# Editing a nanobody against a DUF7674 protein

The target was a DUF7674 domain-containing protein from Bacteroidota.

Target sequence: MDELNKIDYFISQSLVNLLFNMVPECRCVFKFENNFPGEVYLFMNEFASFLSGEIEKSPTSDIVNNSFAFINKIGESSNLEVINILKIGVLEILYTSKNIDRKLVSDALSEKLQKYFLDFSRSYY

Starting nanobody, numbered sequentially along the chain: QVQLQESGGGLVQAGGSLRLSCAASGNISRIKGMGWYRQAPGKERELVASIIRIGNTYYADSVKGRFTISRDNAKNTVYLQMNSLKPEDTAVYYCAASRSGLLEALATNRKLYLYWGQGTQVTVSS

Structure prediction before any mutation:
Amino acid sequence: MDELNKIDYFISQSLVNLLFNMVPECRCVFKFENNFPGEVYLFMNEFASFLSGEIEKSPTSDIVNNSFAFINKIGESSNLEVINILKIGVLEILYTSKNIDRKLVSDALSEKLQKYFLDFSRSYY
Amino acid sequence: QVQLQESGGGLVQAGGSLRLSCAASGNISRIKGMGWYRQAPGKERELVASIIRIGNTYYADSVKGRFTISRDNAKNTVYLQMNSLKPEDTAVYYCAASRSGLLEALATNRKLYLYWGQGTQVTVSS
């Protein structure tokens, strides 16, 4: 594994570990297939789908609040790869989810992430 | 849960044309972008072309002006029309799909393509 692949692996593992620490309930949707980071975008897409379902079901739940706490926490990163994983892996999926209110999502995001989230209007309606 | 099936590959003489098809099935409502990659023996898989749901397209420099990607949303099928084929176009061509609709990201980040077909061989003889 070259140095770039080792770095990608470390970032992915750290994000997965943090997510499971902050939102342990989401473990069940991954079927616990492995702790290997695999494709981090796939992993984060599945988390975003889980969150959209929880928002639809119970938008004020601890699961939803903790999920946004995780999102906002990793959004403080200065690492561009982490930010790309967040934008494309999570925020784009939430923006295009038909069953949830974009205003509810936007209101739960930090100012930095609100900007990224609302910029998707340039690509979607 | 998304299945991609390529077809249309084959043997063709240099200067000829082929049209590849990629039929998508399964939970395709989530798919926002699709593309074609190719891999020649001993080389890394490289992006050939991408298309997003609203119709915008991207092409690798090596195929620009010769290849055209298009989409039939009613049939959930993406096509790659390959004209003026050269021996260096010889490769296995893979259809790939993404939940992202960000064309510039799809053009530069292979990790966004989460679903892949089995590939179809294109061989261009001189």
């Amino acid at each position: 594994m070259d140095e770039l692949n080792k770095i990608d692996y470390f970032i992915s593992q750290s994000l997965v570990n943090l997510l499971f620490n902050m939102v342990p309930e989401c473990r069940c949707v991954f079927k616990f297939e492995n702790n290997f980071p695999g494709e981090v975008y796939l992993f984060m897409n599945e988390f975003a789908s889980f969150l959209s379902g929880e928002i639809e079901k119970s938008p004020t739940s601890d699961i939803v609040n903790n999920s946004f706490a995780f999102i906002n926490k990793i959004g403080e990163s200065s690492n561009l790869e982490v930010i790309n994983i967040l934008k494309i892996g999570v925020l784009e999926i939430l923006y295009t989810s038909k069953n949830i209110d974009r205003k509810l999502v936007s209101d739960a995001l930090s100012e930095k992430l609100q900007k990224y989230f609302l910029d998707f209007s340039r690509s979607y309606y | 849960q998304v299945q991609l099936q390529e077809s249309g590959g084959g043997l063709v003489q240099a200067g000829g044309s082929l049209r590849l098809s990629c039929a998508a099935s399964g939970n395709i409502s989530r798919i926002k972008g699709m593309g074609w990659y190719r891999q020649a023996p001993g080389k890394e898989r490289e992006l050939v072309a991408s298309i997003i749901r609203i119709g915008n397209t991207y092409y690798a420099d090596s195929v620009k002006g010769r290849f055209t990607i298009s989409r039939d949303n009613a049939k959930n099928t993406v096509y790659l029309q390959m004209n003026s084929l050269k021996p260096e176009d010889t490769a296995v061509y893979y259809c790939a799909a993404s939940r992202s609709g960000l064309l510039e990201a799809l053009a530069t980040n292979r990790k966004l393509y989460l679903y892949w077909g089995q590939g179809t061989q294109v061989t261009v003889s001189s």

All structures and binding effects described here were predicted, not measured.

## CDR3 and the target helices

The first design carried p.Leu102Phe, replacing a CDR3 leucine that rested against target Ile88, Glu92 and Phe120. Predicted affinity slipped, and the binder could not be placed reliably. The rigid ring may have been too bulky there.

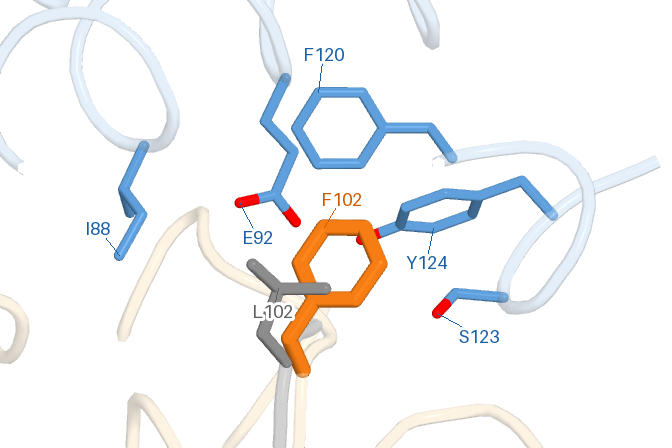
The p.Leu102Phe variant laid onto the earlier pose near target Ile88, Glu92 and Phe120, with the old side chain gray, the new one orange and target residues blue. The close-ups each come from a single predicted structure, whose polar contacts are dashed; a bond that most other predictions lack is treated as absent in the text.

Next, p.Arg30Glu + p.Leu102Thr changed that leucine and a CDR1 arginine that grazed target Glu46 and Ser49. The binder was expected to bind less tightly. No dependable complex emerged, and neither edit could be singled out.

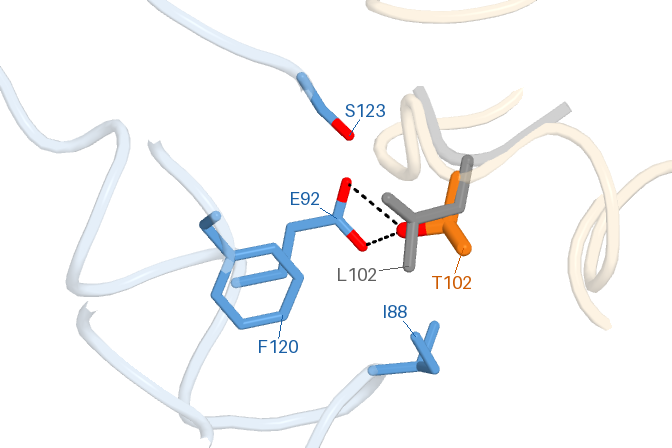
The p.Leu102Thr edit beside target Ile88, Glu92 and Phe120.

With p.Arg30Lys alone at that peripheral arginine, the target was predicted to be engaged about as well as by the starting design, which was retained. The lysine brushed target Ser49, so there was probably little to distinguish these positive side chains.

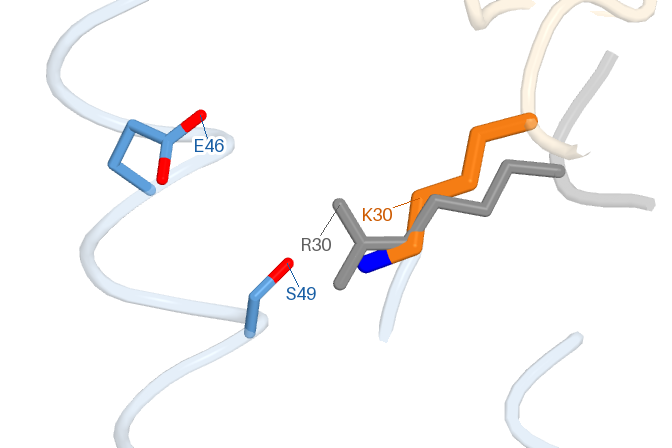
The p.Arg30Lys edit beside target Glu46 and Ser49.

The pair p.Arg30Phe + p.Leu112Phe replaced the same arginine and a CDR3 leucine lying against target Tyr41 and Ile88. It impaired modelled binding and left the binder's placement uncertain. Crowding at binder position 112 was one possible cause.

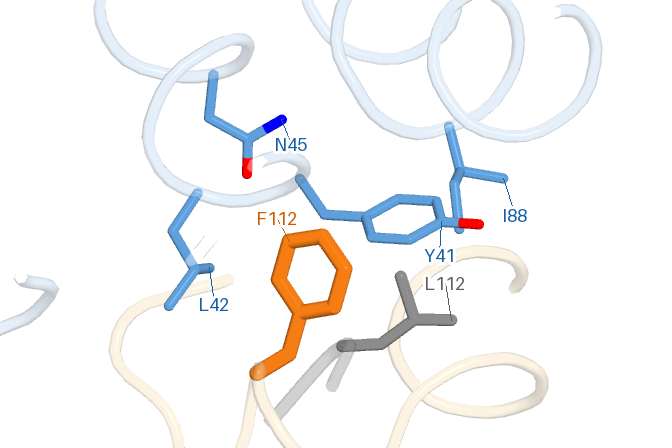
The p.Leu112Phe edit beside target Tyr41 and Ile88.

In p.Lys32Phe + p.Arg99Phe + p.Leu102Phe, the lysine had touched target Thr96 and Tyr124, and the leucine Ile88, Glu92 and Phe120. The arginine had lain against target Asn45 and Ile93, hydrogen bonding to Ser49. Computed affinity fell, with no trustworthy structure to show which ring was responsible.

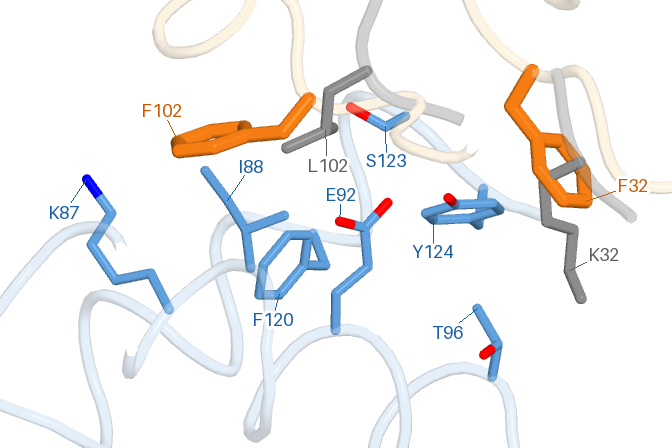
The p.Leu102Phe and p.Lys32Phe edits near target Thr96, Phe120 and Tyr124.

With p.Asn109Val, at a CDR3 residue hydrogen bonded to target Tyr41, binding was expected to be weaker. The complex was poorly defined, but valine's side chain cannot make that bond, which may explain the loss.

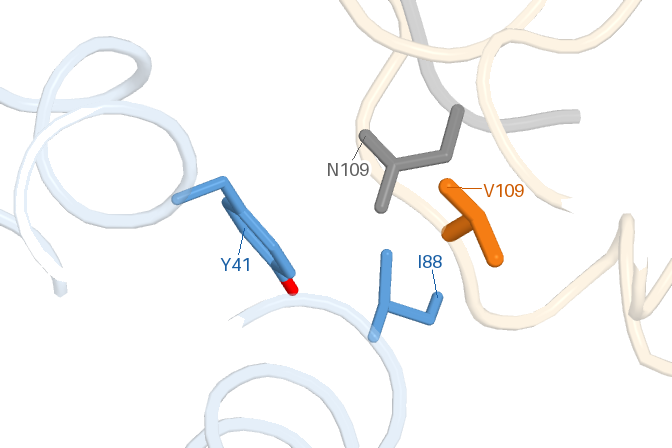
The p.Asn109Val edit beside target Tyr41 and Ile88.

The edit p.Lys111Arg changed a CDR3 lysine that formed a salt bridge with target Asp8 and leaned on Tyr41. Predicted engagement was better than at the start, making this the best design so far. The arginine kept those partners, added salt bridges to target Glu39 and Glu81, and packed against Glu39. Its broad guanidinium group probably spanned this acidic patch better than lysine's amine.

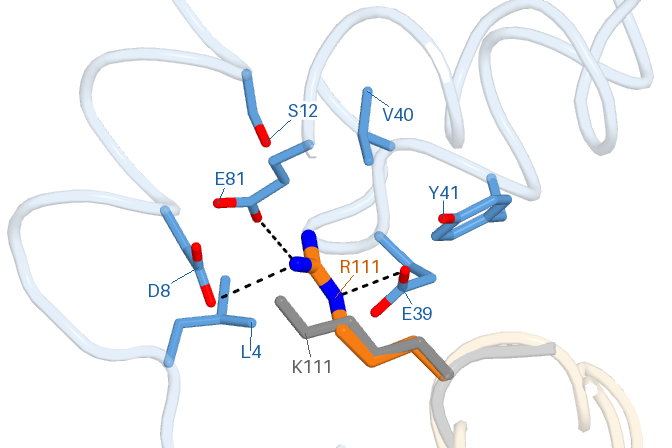
The p.Lys111Arg edit among target Asp8, Glu39, Tyr41 and Glu81.

## Around target Glu92 and the C-terminus

Onto that design went p.Lys32Tyr + p.Arg99Lys + p.Gly101Arg. The lysine had contacted target Thr96 and Tyr124, the arginine Asn45, Ser49 and Ile93, and the glycine's backbone had hydrogen bonded to Glu92 and Tyr124. The edits severely impaired predicted binding, and no convincing arrangement was found. Perhaps the loop had no room for a side chain at 101, though that edit was not isolated.

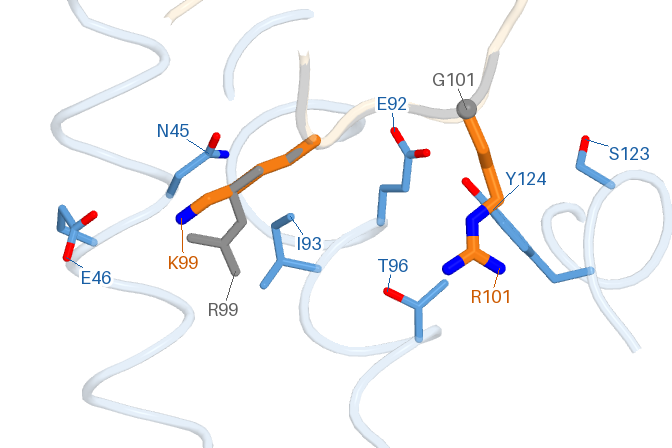
The p.Arg99Lys and p.Gly101Arg edits laid onto the earlier pose near target Asn45, Glu92 and Tyr124.

In p.Ile52Asn + p.Arg99Ile + p.Leu102Ser, the CDR2 isoleucine had lacked a consistent partner, the arginine had met target Asn45, Ser49 and Ile93, and the leucine Glu92 and Phe120. Predicted affinity climbed sharply, and all three edits were carried forward.

The nanobody shifted on the target. Its Ile99 settled against target Tyr41 and Leu42, while its Ser102 stayed against Phe120 and made a backbone hydrogen bond to Glu92. In CDR2, Asn52 and Asn56 hydrogen bonded to the backbone of target Ser123, and Ile54 met target Tyr124. Binder Lys32 left target Thr96 and Tyr124, and binder Arg30 traded target Ser49 for Leu42. Smaller CDR3 side chains may have let the binder reseat and bring CDR2 into play, but the credit belonged to the set.

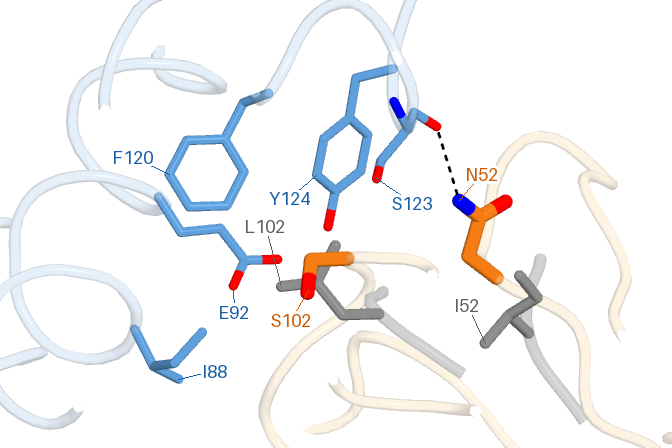
The p.Leu102Ser and p.Ile52Asn edits near target Glu92, Phe120 and Ser123.

Then p.Leu103Ile + p.Leu114Phe altered two CDR3 leucines. The first had lain against target Ser123, bonding to it through the main chain, and the second against Leu42. The binder was expected to bind more tightly and became the best design so far. Its Ile103 kept the same contacts, its Phe114 covered target Gly38, Tyr41 and Leu42, and its Asn56 gained a hydrogen bond to target Tyr125. Broader nonpolar packing was a plausible reason, although neither edit was tried alone.

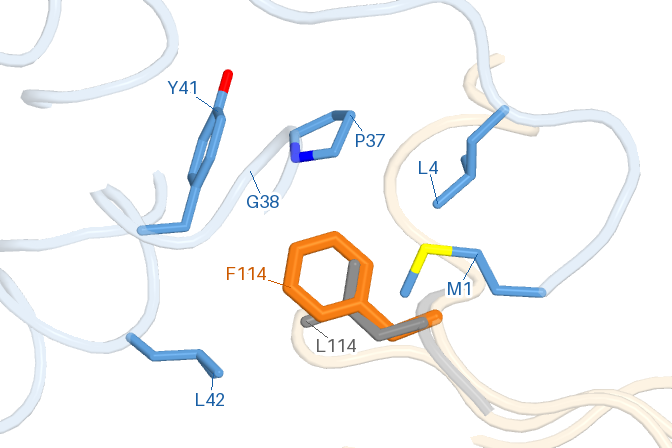
The p.Leu114Phe edit beside target Gly38, Tyr41 and Leu42.

The edit p.Ser100Leu replaced a CDR3 serine that touched target Ile88 and hydrogen bonded to Glu92. Modelled engagement was far worse than for the best design so far, with no well-defined complex. Leucine probably crowded the site while depriving the carboxylate of a hydroxyl partner.

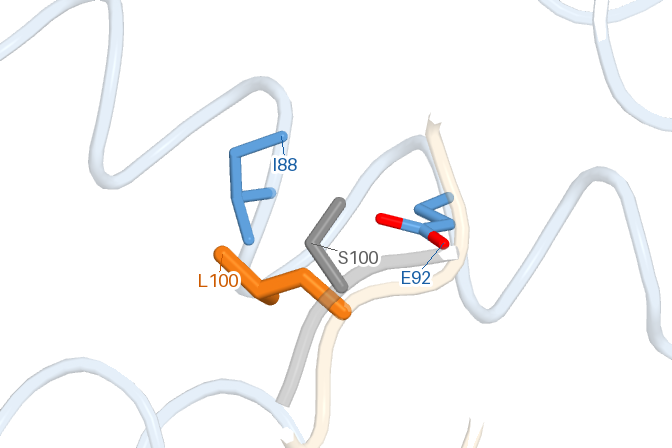
The p.Ser100Leu variant laid onto the earlier pose beside target Ile88 and Glu92.

## From target Tyr41 across to Phe120

In p.Arg110Lys + p.Phe114Val, the CDR3 arginine had made no lasting contact, whereas the phenylalanine had covered target Gly38, Tyr41 and Leu42. The pair greatly impaired computed binding. Neither new residue held on to the target, suggesting that valine was too short to replace the ring.

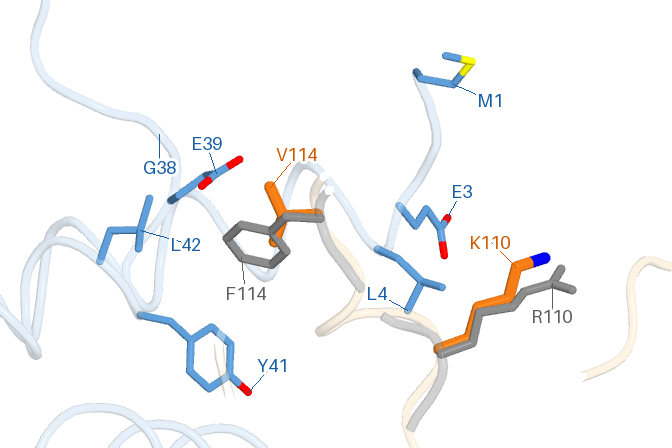
The p.Phe114Val and p.Arg110Lys edits with target Gly38, Tyr41 and Leu42.

The pair p.Ser102Arg + p.Ile103Leu changed the serine that met target Glu92 and Phe120 and the isoleucine against Ser123. Predicted affinity dropped steeply. Binder Arg102 still touched target Phe120 but lost the Glu92 bond and approached Lys87, where like charges probably repelled. Binder Leu103 kept only its backbone bond, while binder Arg30 left target Leu42 and binder Asn56 lost its bond to Tyr125.

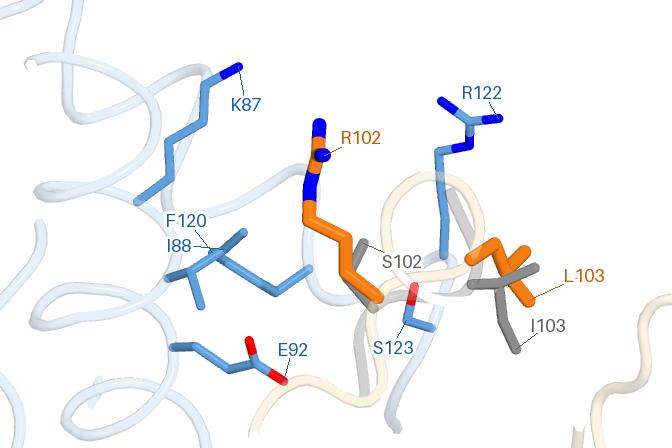
The p.Ser102Arg and p.Ile103Leu edits near target Lys87, Phe120 and Ser123.

In p.Arg30Pro + p.Ser100Thr + p.Tyr113Val, the arginine had rested on target Leu42, the serine had met Ile88 and Glu92, and the CDR3 tyrosine had no regular partner. Binding was expected to be less tight. Threonine preserved the serine's contacts, proline only skimmed Leu42, and binder Glu104 gained a salt bridge to target Arg122. These contacts did not clearly explain the loss.

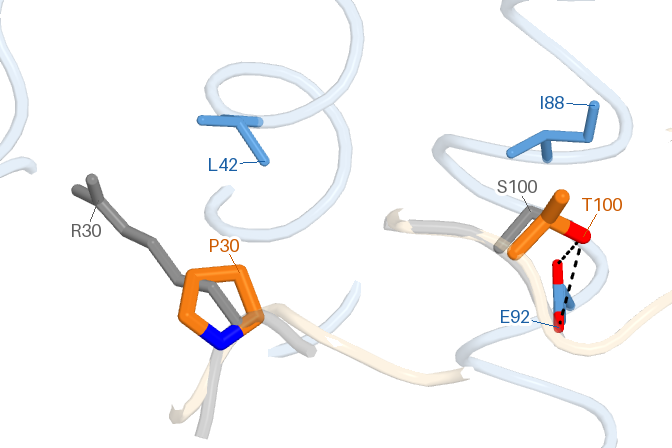
The p.Ser100Thr and p.Arg30Pro edits with target Leu42, Ile88 and Glu92.

## CDR2 and the flanks of CDR3

The set p.Ile54Leu + p.Ile99Met + p.Ala105Leu replaced residues that had, respectively, packed against target Tyr124 and Tyr125, touched Tyr41, and grazed Ile88. The target was predicted to be engaged far worse than by the best design so far. Binder Leu54 kept only Tyr124, Met99 reached target Tyr41 and Leu42, and Leu105 met target Phe120. Binder Glu104 and Leu112 picked up target Arg122 and Asn84, but the CDR2 asparagines lost their hydrogen bonds to target Ser123 and Tyr125, which probably outweighed the gains.

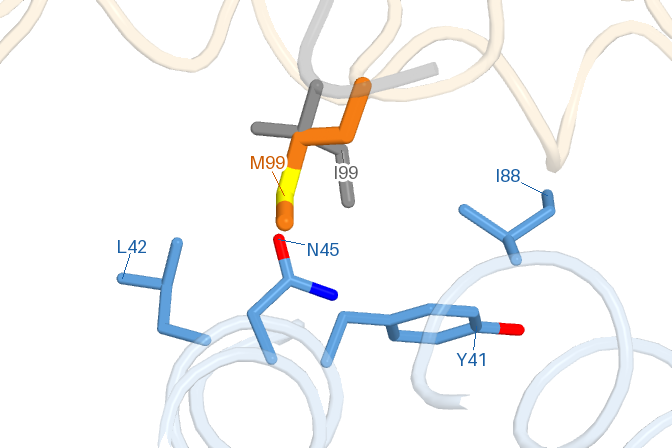
The p.Ile99Met edit beside target Tyr41 and Leu42.

In p.Ile54Thr + p.Ser102Asp + p.Phe114Leu, the isoleucine had touched the target's terminal tyrosines, the serine Glu92 and Phe120, and the phenylalanine Gly38, Tyr41 and Leu42. The edits impaired predicted binding. Threonine bonded to the backbone of target Ser123 instead, aspartate kept only Phe120, and leucine missed Tyr41. Binder Asn56 lost its hydrogen bonds and Ile103 its packing, although Arg30 gained a salt bridge to target Glu46. Reduced packing and a negative charge near Glu92 may both have contributed.

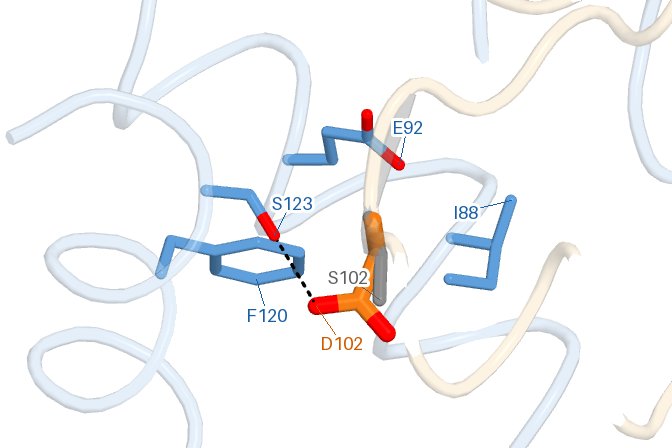
The p.Ser102Asp edit beside target Glu92 and Phe120.

The set p.Arg30Tyr + p.Ile99Arg + p.Leu112Thr changed the arginine on target Leu42, the isoleucine on Tyr41, and the leucine against Tyr41 and Ile88. Computed affinity fell a long way. The binder moved: tyrosine found no stable partner, arginine only brushed target Leu42, Asn45, Glu46 and Glu92, and threonine kept the leucine's neighbours. Despite new contacts elsewhere, CDR2 lost its bonds to target Ser123, and its Ile54 left Tyr125. A long, charged residue at 99 may have been incompatible with the previous seating.

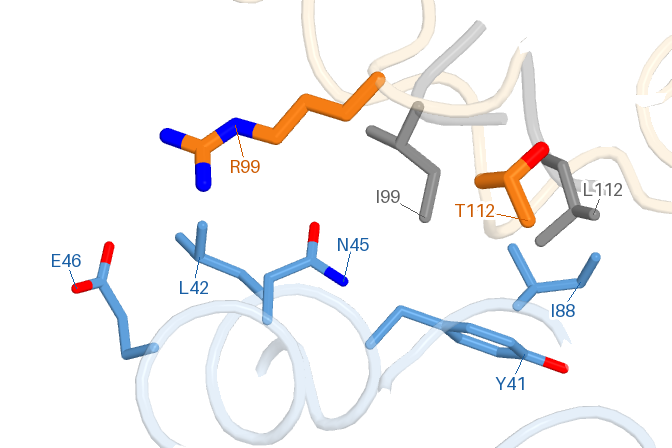
The p.Ile99Arg and p.Leu112Thr edits near target Tyr41, Leu42 and Ile88.

In p.Arg111Asn + p.Tyr113His, the arginine had by now been resting on target Leu4, while the tyrosine had no persistent contact. The binder was expected to bind less tightly. Asparagine hydrogen bonded to target Asn84, and histidine took over Tyr41 and Ile88 from binder Leu112. Binder Arg30 left target Leu42 for a salt bridge with Glu46, and binder Glu104 paired with target Lys87. The new interactions apparently did not repay the lost packing.

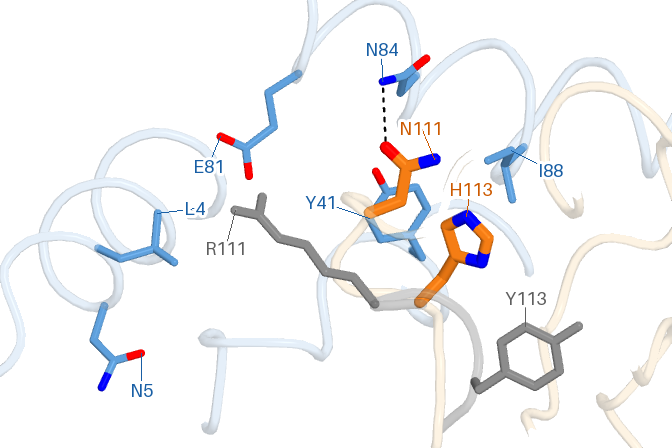
The p.Arg111Asn and p.Tyr113His edits near target Leu4, Tyr41, Asn84 and Ile88.

## The whole interface

The best design overall carried p.Ile52Asn + p.Arg99Ile + p.Leu102Ser + p.Leu103Ile + p.Lys111Arg + p.Leu114Phe. It was predicted to bind far better than the starting nanobody, through a confidently modelled interface.

Final sequence: QVQLQESGGGLVQAGGSLRLSCAASGNISRIKGMGWYRQAPGKERELVASINRIGNTYYADSVKGRFTISRDNAKNTVYLQMNSLKPEDTAVYYCAASISGSIEALATNRRLYFYWGQGTQVTVSS

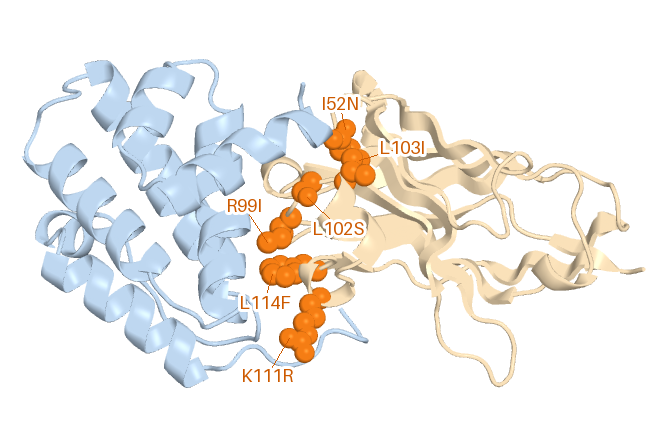
The final complex, with the target pale blue, the binder pale orange and side chains that differ from the start as orange spheres.

The predictions favored small residues at binder positions 100 to 102, where Ser100, Gly101 and Ser102 hydrogen bonded to target Glu92, largely through their backbone. At the target's C-terminus, they favored binder Asn52 and Asn56 as hydrogen bond partners for Ser123, with binder Ile103 against that serine and Ile54 against the terminal tyrosines.

Around target Tyr41, Leu42 and Ile88, they favored nonpolar binder side chains: Ile99, Leu112 and an aromatic ring at 114. Arginine was preferred at binder position 111, although its early salt bridges gave way to packing on target Leu4.

Designs were predicted to bind worse with bulk at 100 or 101, a ring or either charge at 102, a smaller residue at 114, or a loosened CDR2, even when salt bridges appeared elsewhere. Most of these preferences came from combined edits, so they were firmer as a pattern than at any single position.